The target is a Tsi6 domain-containing protein from Cellvibrionaceae, and the sequence shown may be a single domain of it. The site is a largely helical surface bordered by loops, and the binder is a nanobody of 121 residues. All structures and binding effects described here come from computation, and none has been measured in a laboratory.

Target sequence: MNLLNVERAALQAIDKFTNQKIINTNDPSIQSILAQLNFIASCAKQGKNPRSSLPEGKSFTYGIISSREFASPDELELKKYLIEVDKELYPEAYKS

Starting nanobody: QVQLVETGGGLVQPGGSLRLSCAASGFTFSDVIMGWARQVPGKGLEWVSYIFTTGTTNYQDSVKGRFTISRDNAKSTVYLQMNSLKPEDTAVYYCATLGVDPESLTPSYSWGQGTQVTVSS

This is the structural model for those sequences.
């Protein structure tokens, strides 16, 4: 895991989510994704592994939320930025 | 523990301006998304603006171009500059945090006591 790349990917995702007109900031699912991205970026900025900063046995849920709730072309475009965060957080799952 | 104290509300005429301040304590301010929400009379609570730890901002459409959120991490303070105020902006304004509960991965909120903003002729 490269924490500089984790931070960069998380900040880029935050930027894209907040600059899209389709974002409803009152939607609890969107608030969950944004809060998780901010937690990831903050951990990485401090030199901390975001995965180890969660309680034992817990994993981030932004991927599950987006897979279940994002369907429109604009939403799927936003999902690409979550995938980039996921590649940096879980590089072992993207080895190919 | 977490304390959020709003100031700067009051009575103002349409077209006027107010600046809200929120002093925060009991947490690492620079790590937390800050925001403003409002309770409009007879309606539910709605989020008005967010400011991320990066300084990136977001606004609901009805306040874009009129309201500006900012933060001063050194003073643990978040601000809302409200310009071109309209009667429909009349509400109790709450300073709030948006975090994540690491156990449930759901949103975690802390709220201030609120400050009344009244826009009336």
């Amino acid at each position: 895991m490269n924490l500089l790349n984790v931070e960069r990917a998380a900040l880029q995702a935050i930027d894209k989510f907040t600059n899209q007109k389709i974002i409803n900031t009152n939607d609890p699912s969107i608030q969950s994704i944004l809060a998780q991205l901010n937690f990831i970026a903050s951990c990485a900025k401090q030199g901390k592994n975001p995965r180890s900063s969660l309680p034992e046995g817990k994993s981030f849920t932004y991927g599950i939320i987006s897979s279940r709730e994002f369907a429109s072309p604009d939403e799927l475009e936003l999902k690409k930025y979550l995938i980039e965060v996921d590649k940096e957080l879980y590089p072992e799952a993207y080895k190919s | 523990q977490v304390q959020l104290v709003e100031t700067g509300g009051g009575l103002v005429q349409p077209g006027g301006s107010l600046r809200l301040s929120c002093a925060a304590s009991g947490f690492t301010f620079s790590d937390v998304i800050m925001g403003w929400a409002r309770q409009v009379p007879g309606k539910g609570l709605e989020w008005v603006s967010y400011i991320f730890t990066t300084g990136t901002t977001n606004y609901q459409d009805s306040v874009k171009g009129r309201f500006t959120i900012s933060r001063d991490n050194a003073k643990s303070t978040v601000y809302l500059q409200m310009n071109s105020l309209k009667p429909e902006d009349t509400a109790v304004y709450y300073c709030a945090t948006l975090g994540v509960d690491p156990e449930s991965l759901t949103p975690s909120y802390s709220w201030g006591q609120g400050t009344q903003v009244t826009v009336s002729s």

Residues are numbered sequentially along each chain, without an antibody numbering scheme. At the start, the nanobody's CDR1 meets target N38, S42 and Q46. CDR2 covers a patch that includes target L11, I14, T18 and L34, while framework residue W47 reaches target N26. CDR3 follows the target helix from Q31 to F39 and extends to the loop between P55 and T61. Substitutions are always in the nanobody, and each round is built on and compared with the best design so far.

## Round 1: V100P

V100, in CDR3, rests against target A35 and F39. With proline in its place, predicted binding is much weaker, and the complex cannot be modelled with confidence. Proline restricts the backbone and removes its amide hydrogen, which may distort the loop, and its ring may be a poor substitute for valine's branched side chain. V100 stays.

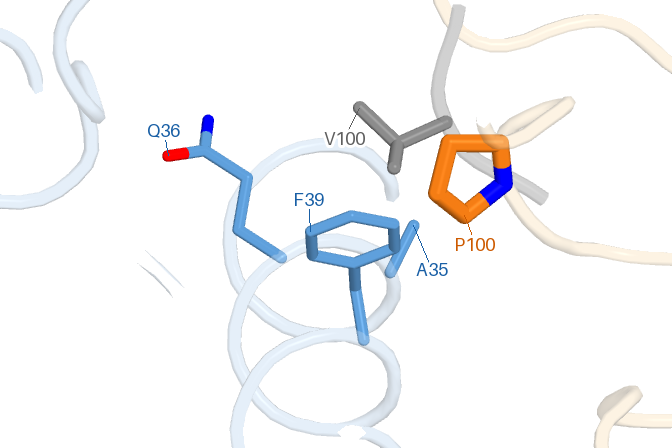
V100P near target A35, Q36 and F39, with the variant laid onto the earlier design's pose and the old side chain in gray, the new one in orange and target residues in blue. These views use one predicted model apiece and draw its polar contacts as dashes; the discussion ignores those that don't recur across predictions.

## Round 2: G99M

The neighbouring G99 only grazes target A35. Changing it to methionine leaves predicted binding essentially unchanged. M99 is just as marginal a contact, although nanobody L105 now also meets target S59. The added side chain apparently finds little to engage, and the substitution is not kept.

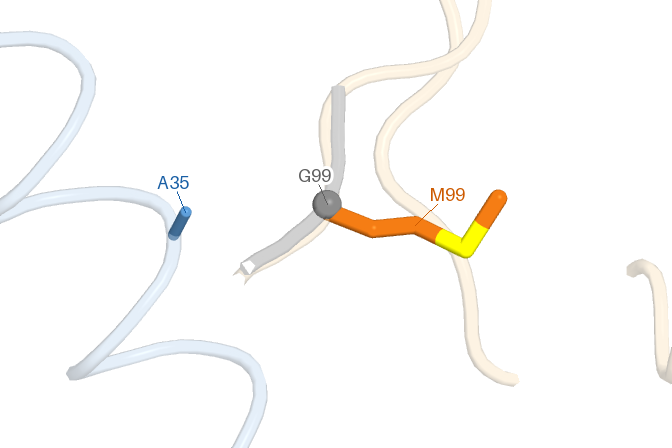
G99M beside target A35.

## Round 3: P102S

P102 lies farther along CDR3, against target P55. Serine here is expected to hurt considerably, and no reliable binding arrangement emerges. A small polar side chain probably offers too little nonpolar surface to the target's proline ring, so the design keeps P102.

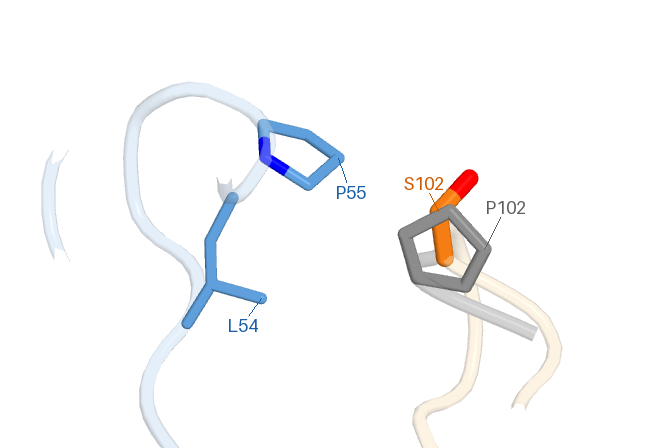
P102S near target L54 and P55.

## Round 4: V100A

This round returns to V100 and its contacts with target A35 and F39, now trying alanine. Predicted binding is much weaker, with the nanobody's placement left uncertain. Alanine lacks proline's backbone restrictions, so the simplest reading of both substitutions is that valine's size and shape matter against this nonpolar patch. Valine is retained.

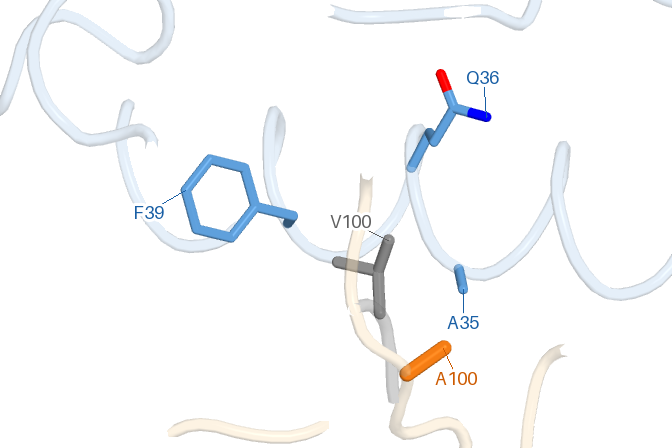
V100A near target A35, Q36 and F39.

## Round 5: I33F

In CDR1, I33 sits against target N38. Replacing it with phenylalanine is expected to hurt, and the model does not settle on a dependable complex. The rigid aromatic ring may be too bulky for the space beside the helix, though there are no reliable contacts to confirm this. I33 remains.

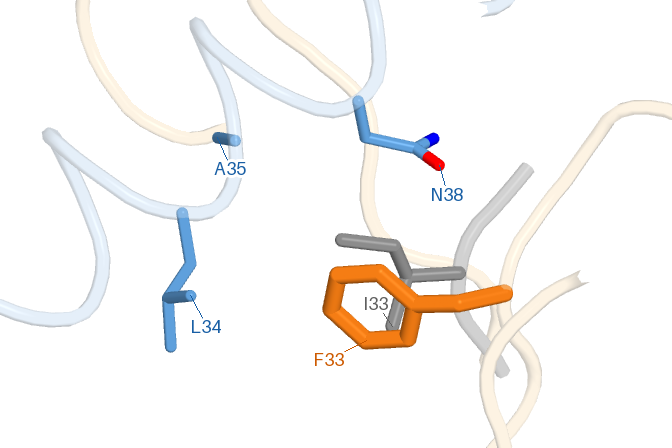
I33F near target L34, A35 and N38.

## Round 6: P102L

P102, whose partner is target P55, now becomes leucine. Predicted binding is much stronger. L102 keeps the contact with P55 and also reaches target F39, while in CDR2, nanobody T56 comes against target T18.

Leucine's longer nonpolar side chain appears to bridge the target's helix and loop. The result also suggests that serine's drawback was the loss of nonpolar contact, since proline's rigidity proves dispensable. This variant becomes the best design so far.

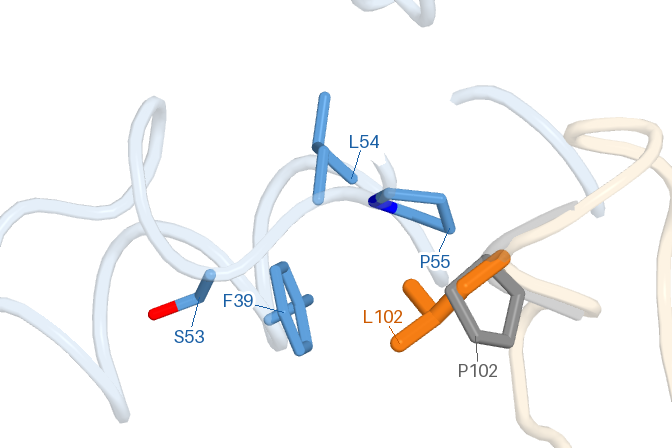
P102L among target F39, S53, L54 and P55.

## Round 7: I33S+N58Q

I33 contacts target N38, while N58, in CDR2, lies against target T18 and hydrogen-bonds to its backbone. Changing them to serine and glutamine is expected to hurt greatly.

S33 makes a hydrogen bond to N38, and Q58 preserves the interactions with T18. Elsewhere, however, nanobody W47 loses its backbone hydrogen bond to target N26, Y50 loses its bond to the backbone of target T25, and L98 leaves target Q31. The nanobody may have shifted at a cost that the new bond cannot repay. Neither substitution can be blamed individually, and both are dropped.

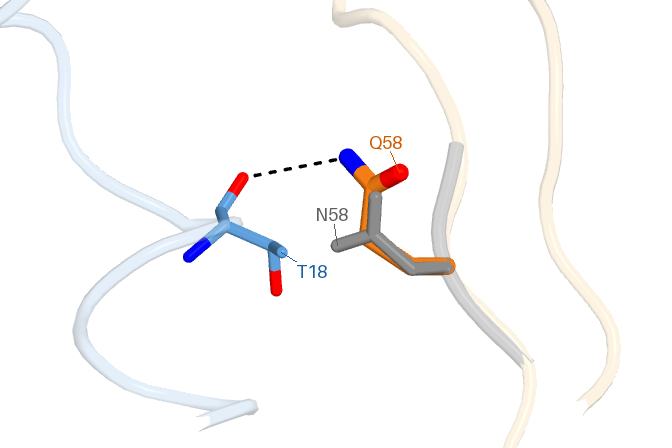
N58Q beside target T18, with the old binder laid onto the new pose.

## Round 8: T54I+L98K

T54, in CDR2, touches target L11, and L98, in CDR3, lies against target Q31 and A35. With isoleucine and lysine at these positions, predicted binding is much weaker and no trustworthy complex is obtained. Burying a charge against an uncharged stretch of helix is a plausible cost, but the paired change leaves the role of I54 unresolved. Neither is carried forward.

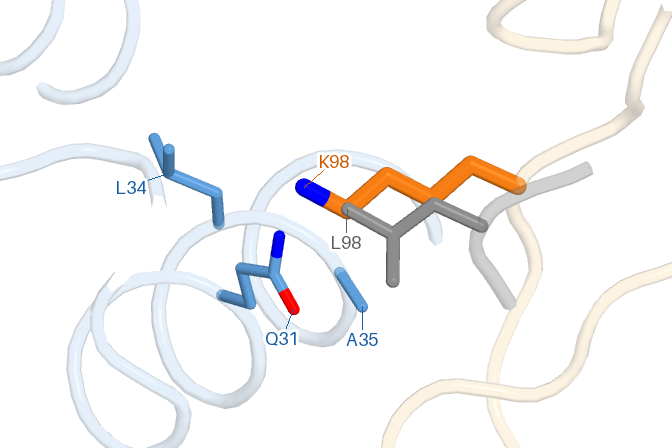
L98K near target Q31, L34 and A35.

## Round 9: L102Q

L102 spans target F39 and P55. Glutamine in this position is expected to hurt substantially. Q102 still touches both residues, although nanobody T56 loses its contact with target T18.

Reaching the same partners is evidently not enough. A polar amide gives up favourable interactions with water when it lies against nonpolar rings, which could explain the difference and agrees with the serine result. Leucine stays.

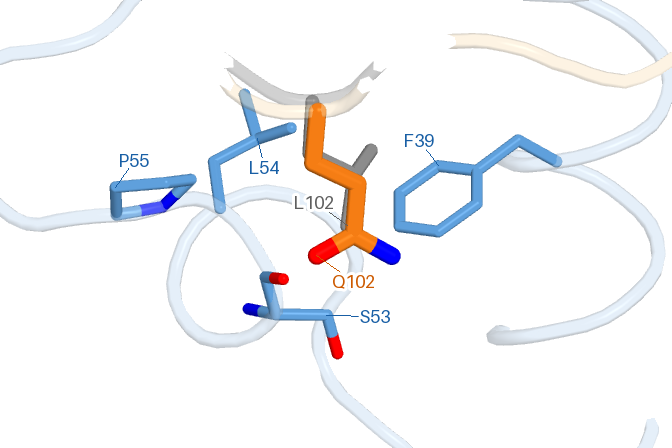
L102Q among target F39, S53, L54 and P55.

## Round 10: L105T

L105, in CDR3, nestles against target Q36, F60 and T61 and makes a backbone hydrogen bond to target S32. Predicted binding is much weaker with threonine, and the binding mode becomes uncertain. Being shorter, more polar and branched next to the backbone, threonine probably cannot fill the space leucine occupies near F60. The substitution is discarded.

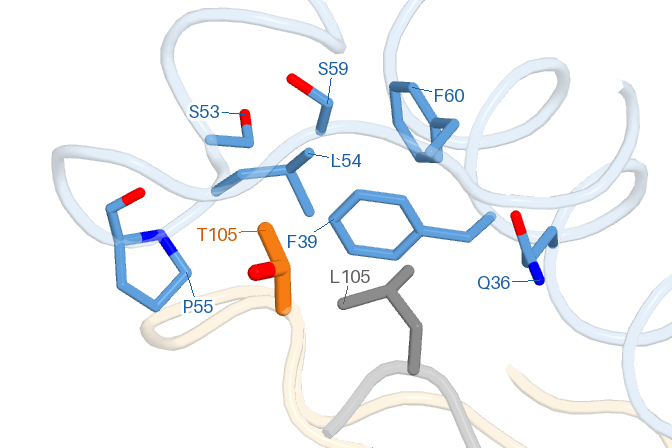
L105T near target Q36, F39, S53, L54, P55, S59 and F60, with the variant laid onto the earlier design's pose.

## Round 11: P107W

In the best design so far, CDR3 residue P107 sits against target P28, Q31 and S32. Tryptophan is expected to hurt badly, leaving no well-supported model of the complex. Its large ring system may not fit where a compact proline approaches the helix, and the loop may also depend on proline's constrained backbone. P107 is kept.

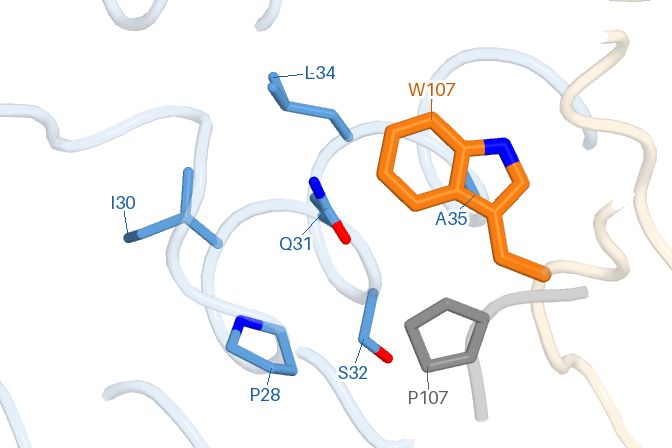
P107W near target P28, I30, Q31, S32, L34 and A35, with the variant laid onto the earlier design's pose.

## Round 12: L98N

L98, which contacts target Q31 and A35, is now changed on its own, to asparagine. The result is much weaker predicted binding, without a dependable placement on the target. Asparagine is branched like leucine but smaller and polar, so the position probably needs nonpolar bulk. That would also fit the lysine-containing pair in round 8. L98 remains.

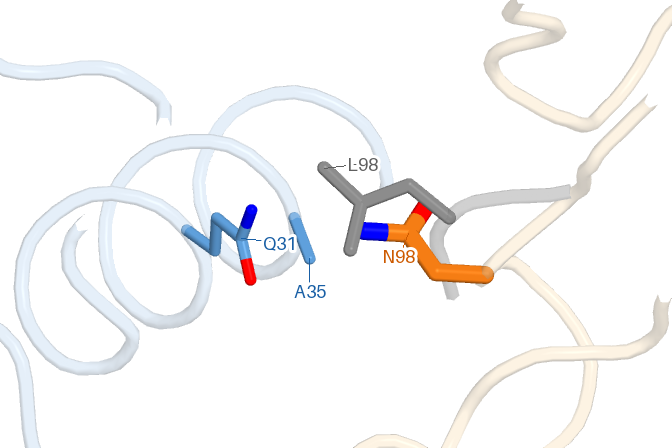
L98N near target Q31 and A35, with the variant laid onto the earlier design's pose.

## Round 13: P107E

Glutamate is tried in place of P107, the residue facing target P28, Q31 and S32. It is expected to hurt greatly, and the modelled arrangement is unreliable. With both an aromatic and an acidic replacement faring poorly, the likely common cause is the loss of proline's compact shape or its hold on the loop. The design keeps proline.

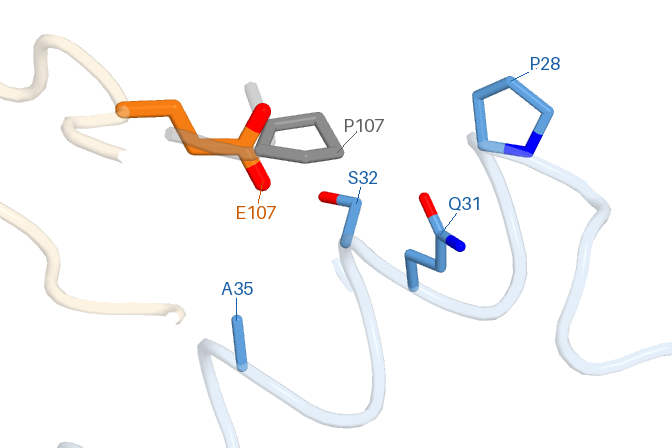
P107E near target P28, Q31, S32 and A35, with the variant laid onto the earlier design's pose.

## Round 14: T54L+L105M

T54 touches target L11, while L105 contacts target Q36, F60 and T61 and bonds through its backbone to target S32. With leucine at 54 and methionine at 105, predicted binding is stronger.

L54 keeps L11 and extends to target A41 and K45, whose long side chain offers nonpolar surface below its charged tip. M105 preserves leucine's interactions, as a long nonpolar residue reasonably might. The broader contact at 54 is a tempting explanation, but the two effects are not separated. Both substitutions enter the best design so far.

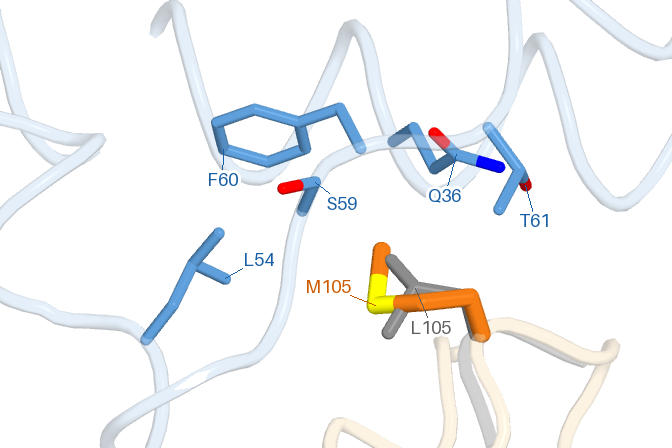
L105M among target Q36, L54, S59, F60 and T61.

## Round 15: N58S

By this stage N58 still rests against target T18 but no longer hydrogen-bonds to its backbone. Shortening it to serine is expected to help. S58 touches the same target residue, so the contacts do not explain the gain. A smaller side chain may simply fit more easily than an amide with no bonding partner on the target. S58 is carried forward.

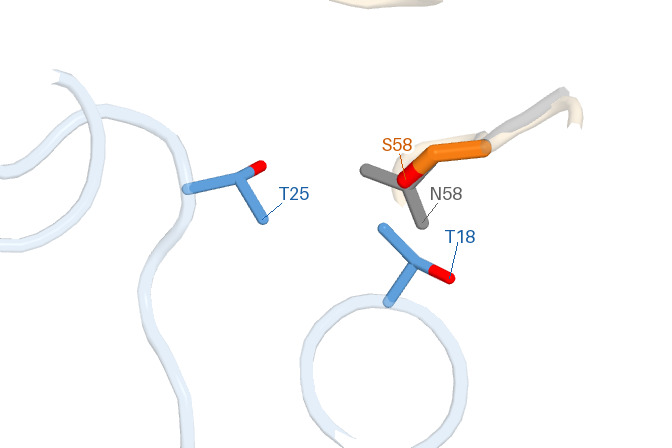
N58S near target T18 and T25.

## Round 16: L98R+G99H

L98 now contacts target Q31, and G99 only brushes target A35. When they become arginine and histidine, predicted binding is much weaker and the nanobody has no clear position on the target. Histidine's contribution is unknown, but every variant that puts a polar or charged residue at 98 has fared poorly, making arginine a reasonable suspect. Both substitutions are set aside.

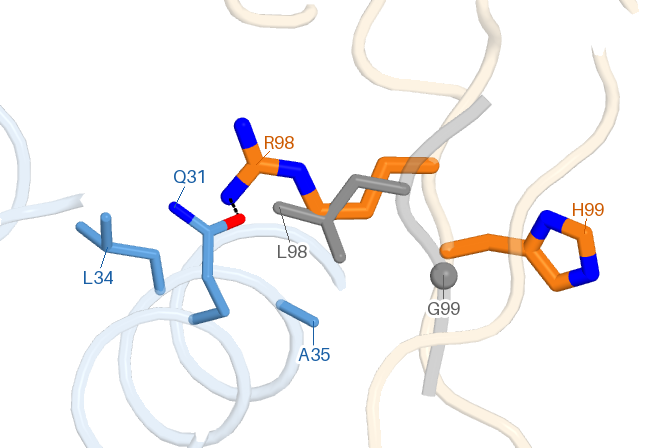
L98R+G99H near target Q31, L34 and A35.

## Round 17: L54I

In the best design so far, L54 reaches target E7, L11, A41 and K45. Its isomer, isoleucine, is expected to hurt. I54 retains only L11, and a new hydrogen bond from nanobody T53 to target S42 does not appear to compensate.

Isoleucine branches next to the backbone, as the original threonine does, and neither reaches beyond L11. Leucine branches farther out, which probably lets it span the neighbouring helices. L54 stays.

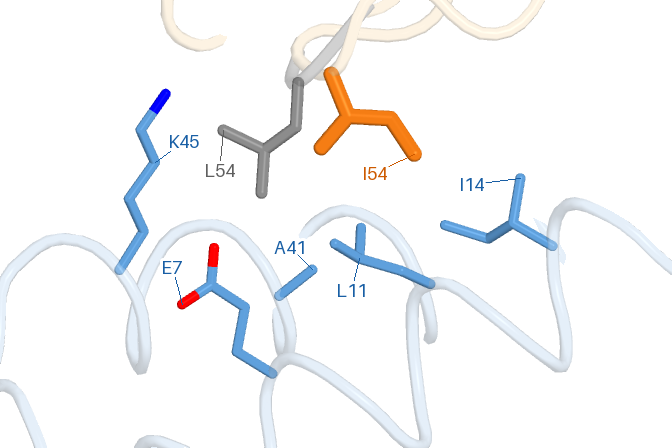
L54I among target E7, L11, I14, A41 and K45.

## Round 18: T53A

T53, in CDR2, hydrogen-bonds to target N38 through both its backbone and its side chain. With alanine here, predicted binding is stronger.

A53 keeps only the backbone bond. Nanobody D31 regains a backbone hydrogen bond to N38 and a side-chain bond to target S42, and V100 meets target Q36. Meanwhile, E103 loses its contact with target P55, and M105 loses both its contact with Q36 and its backbone bond to target S32. The smaller residue may let CDR1 settle against the helix, though such mixed changes do not establish a single cause. The substitution is kept.

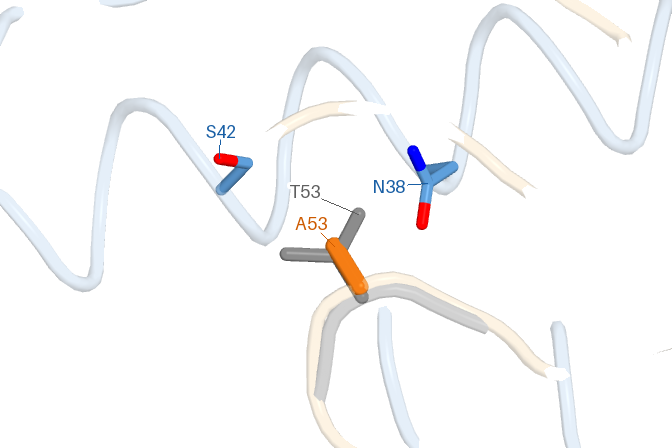
T53A near target N38 and S42.

## The resulting design

The best design overall carries T53A+T54L+N58S+P102L+L105M. Its predicted binding is much stronger than that of the starting nanobody, and its interface is modelled with confidence.

Final nanobody: QVQLVETGGGLVQPGGSLRLSCAASGFTFSDVIMGWARQVPGKGLEWVSYIFALGTTSYQDSVKGRFTISRDNAKSTVYLQMNSLKPEDTAVYYCATLGVDLESMTPSYSWGQGTQVTVSS

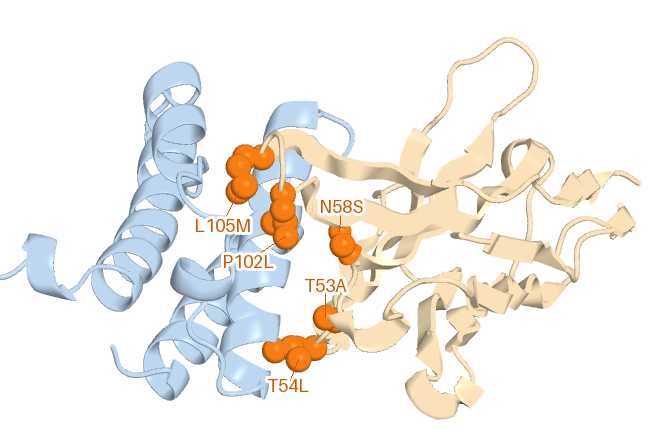
The final complex, with the target in pale blue, the nanobody in pale orange and the side chains that differ from the start as orange spheres.

## What this target wants from a binder

The predictions favour well-fitted nonpolar side chains in CDR3. Leucine at 102 bridges target F39 and P55, leucine at 98 covers target Q31 and A35, and valine at 100 sits by target A35 and Q36. Position 105 suits a long nonpolar residue, with the final methionine lying against target L54, K58 and F60. Proline is preferred at 107, beside target S32, while methionine at 99 offers no predicted gain over glycine.

In CDR2, the predictions favour leucine over isoleucine at 54, where it reaches target E7, L11, A41 and K45, and small residues at 53 and 58: alanine by target N38 and serine by target T18. In CDR1, isoleucine remains the choice at 33. Nanobody F52 covers target I14, T18, L34 and N38, and D31, W47, Y50, E103 and Y109 supply hydrogen bonds, but these positions are never varied, so their preferences are untested.

The predictions argue against polar residues at 98 and 102, alanine or proline at 100, threonine at 105, tryptophan or glutamate at 107, and phenylalanine at 33. More broadly, they favour matching side-chain shape and nonpolar surface to the target over keeping or adding any one hydrogen bond.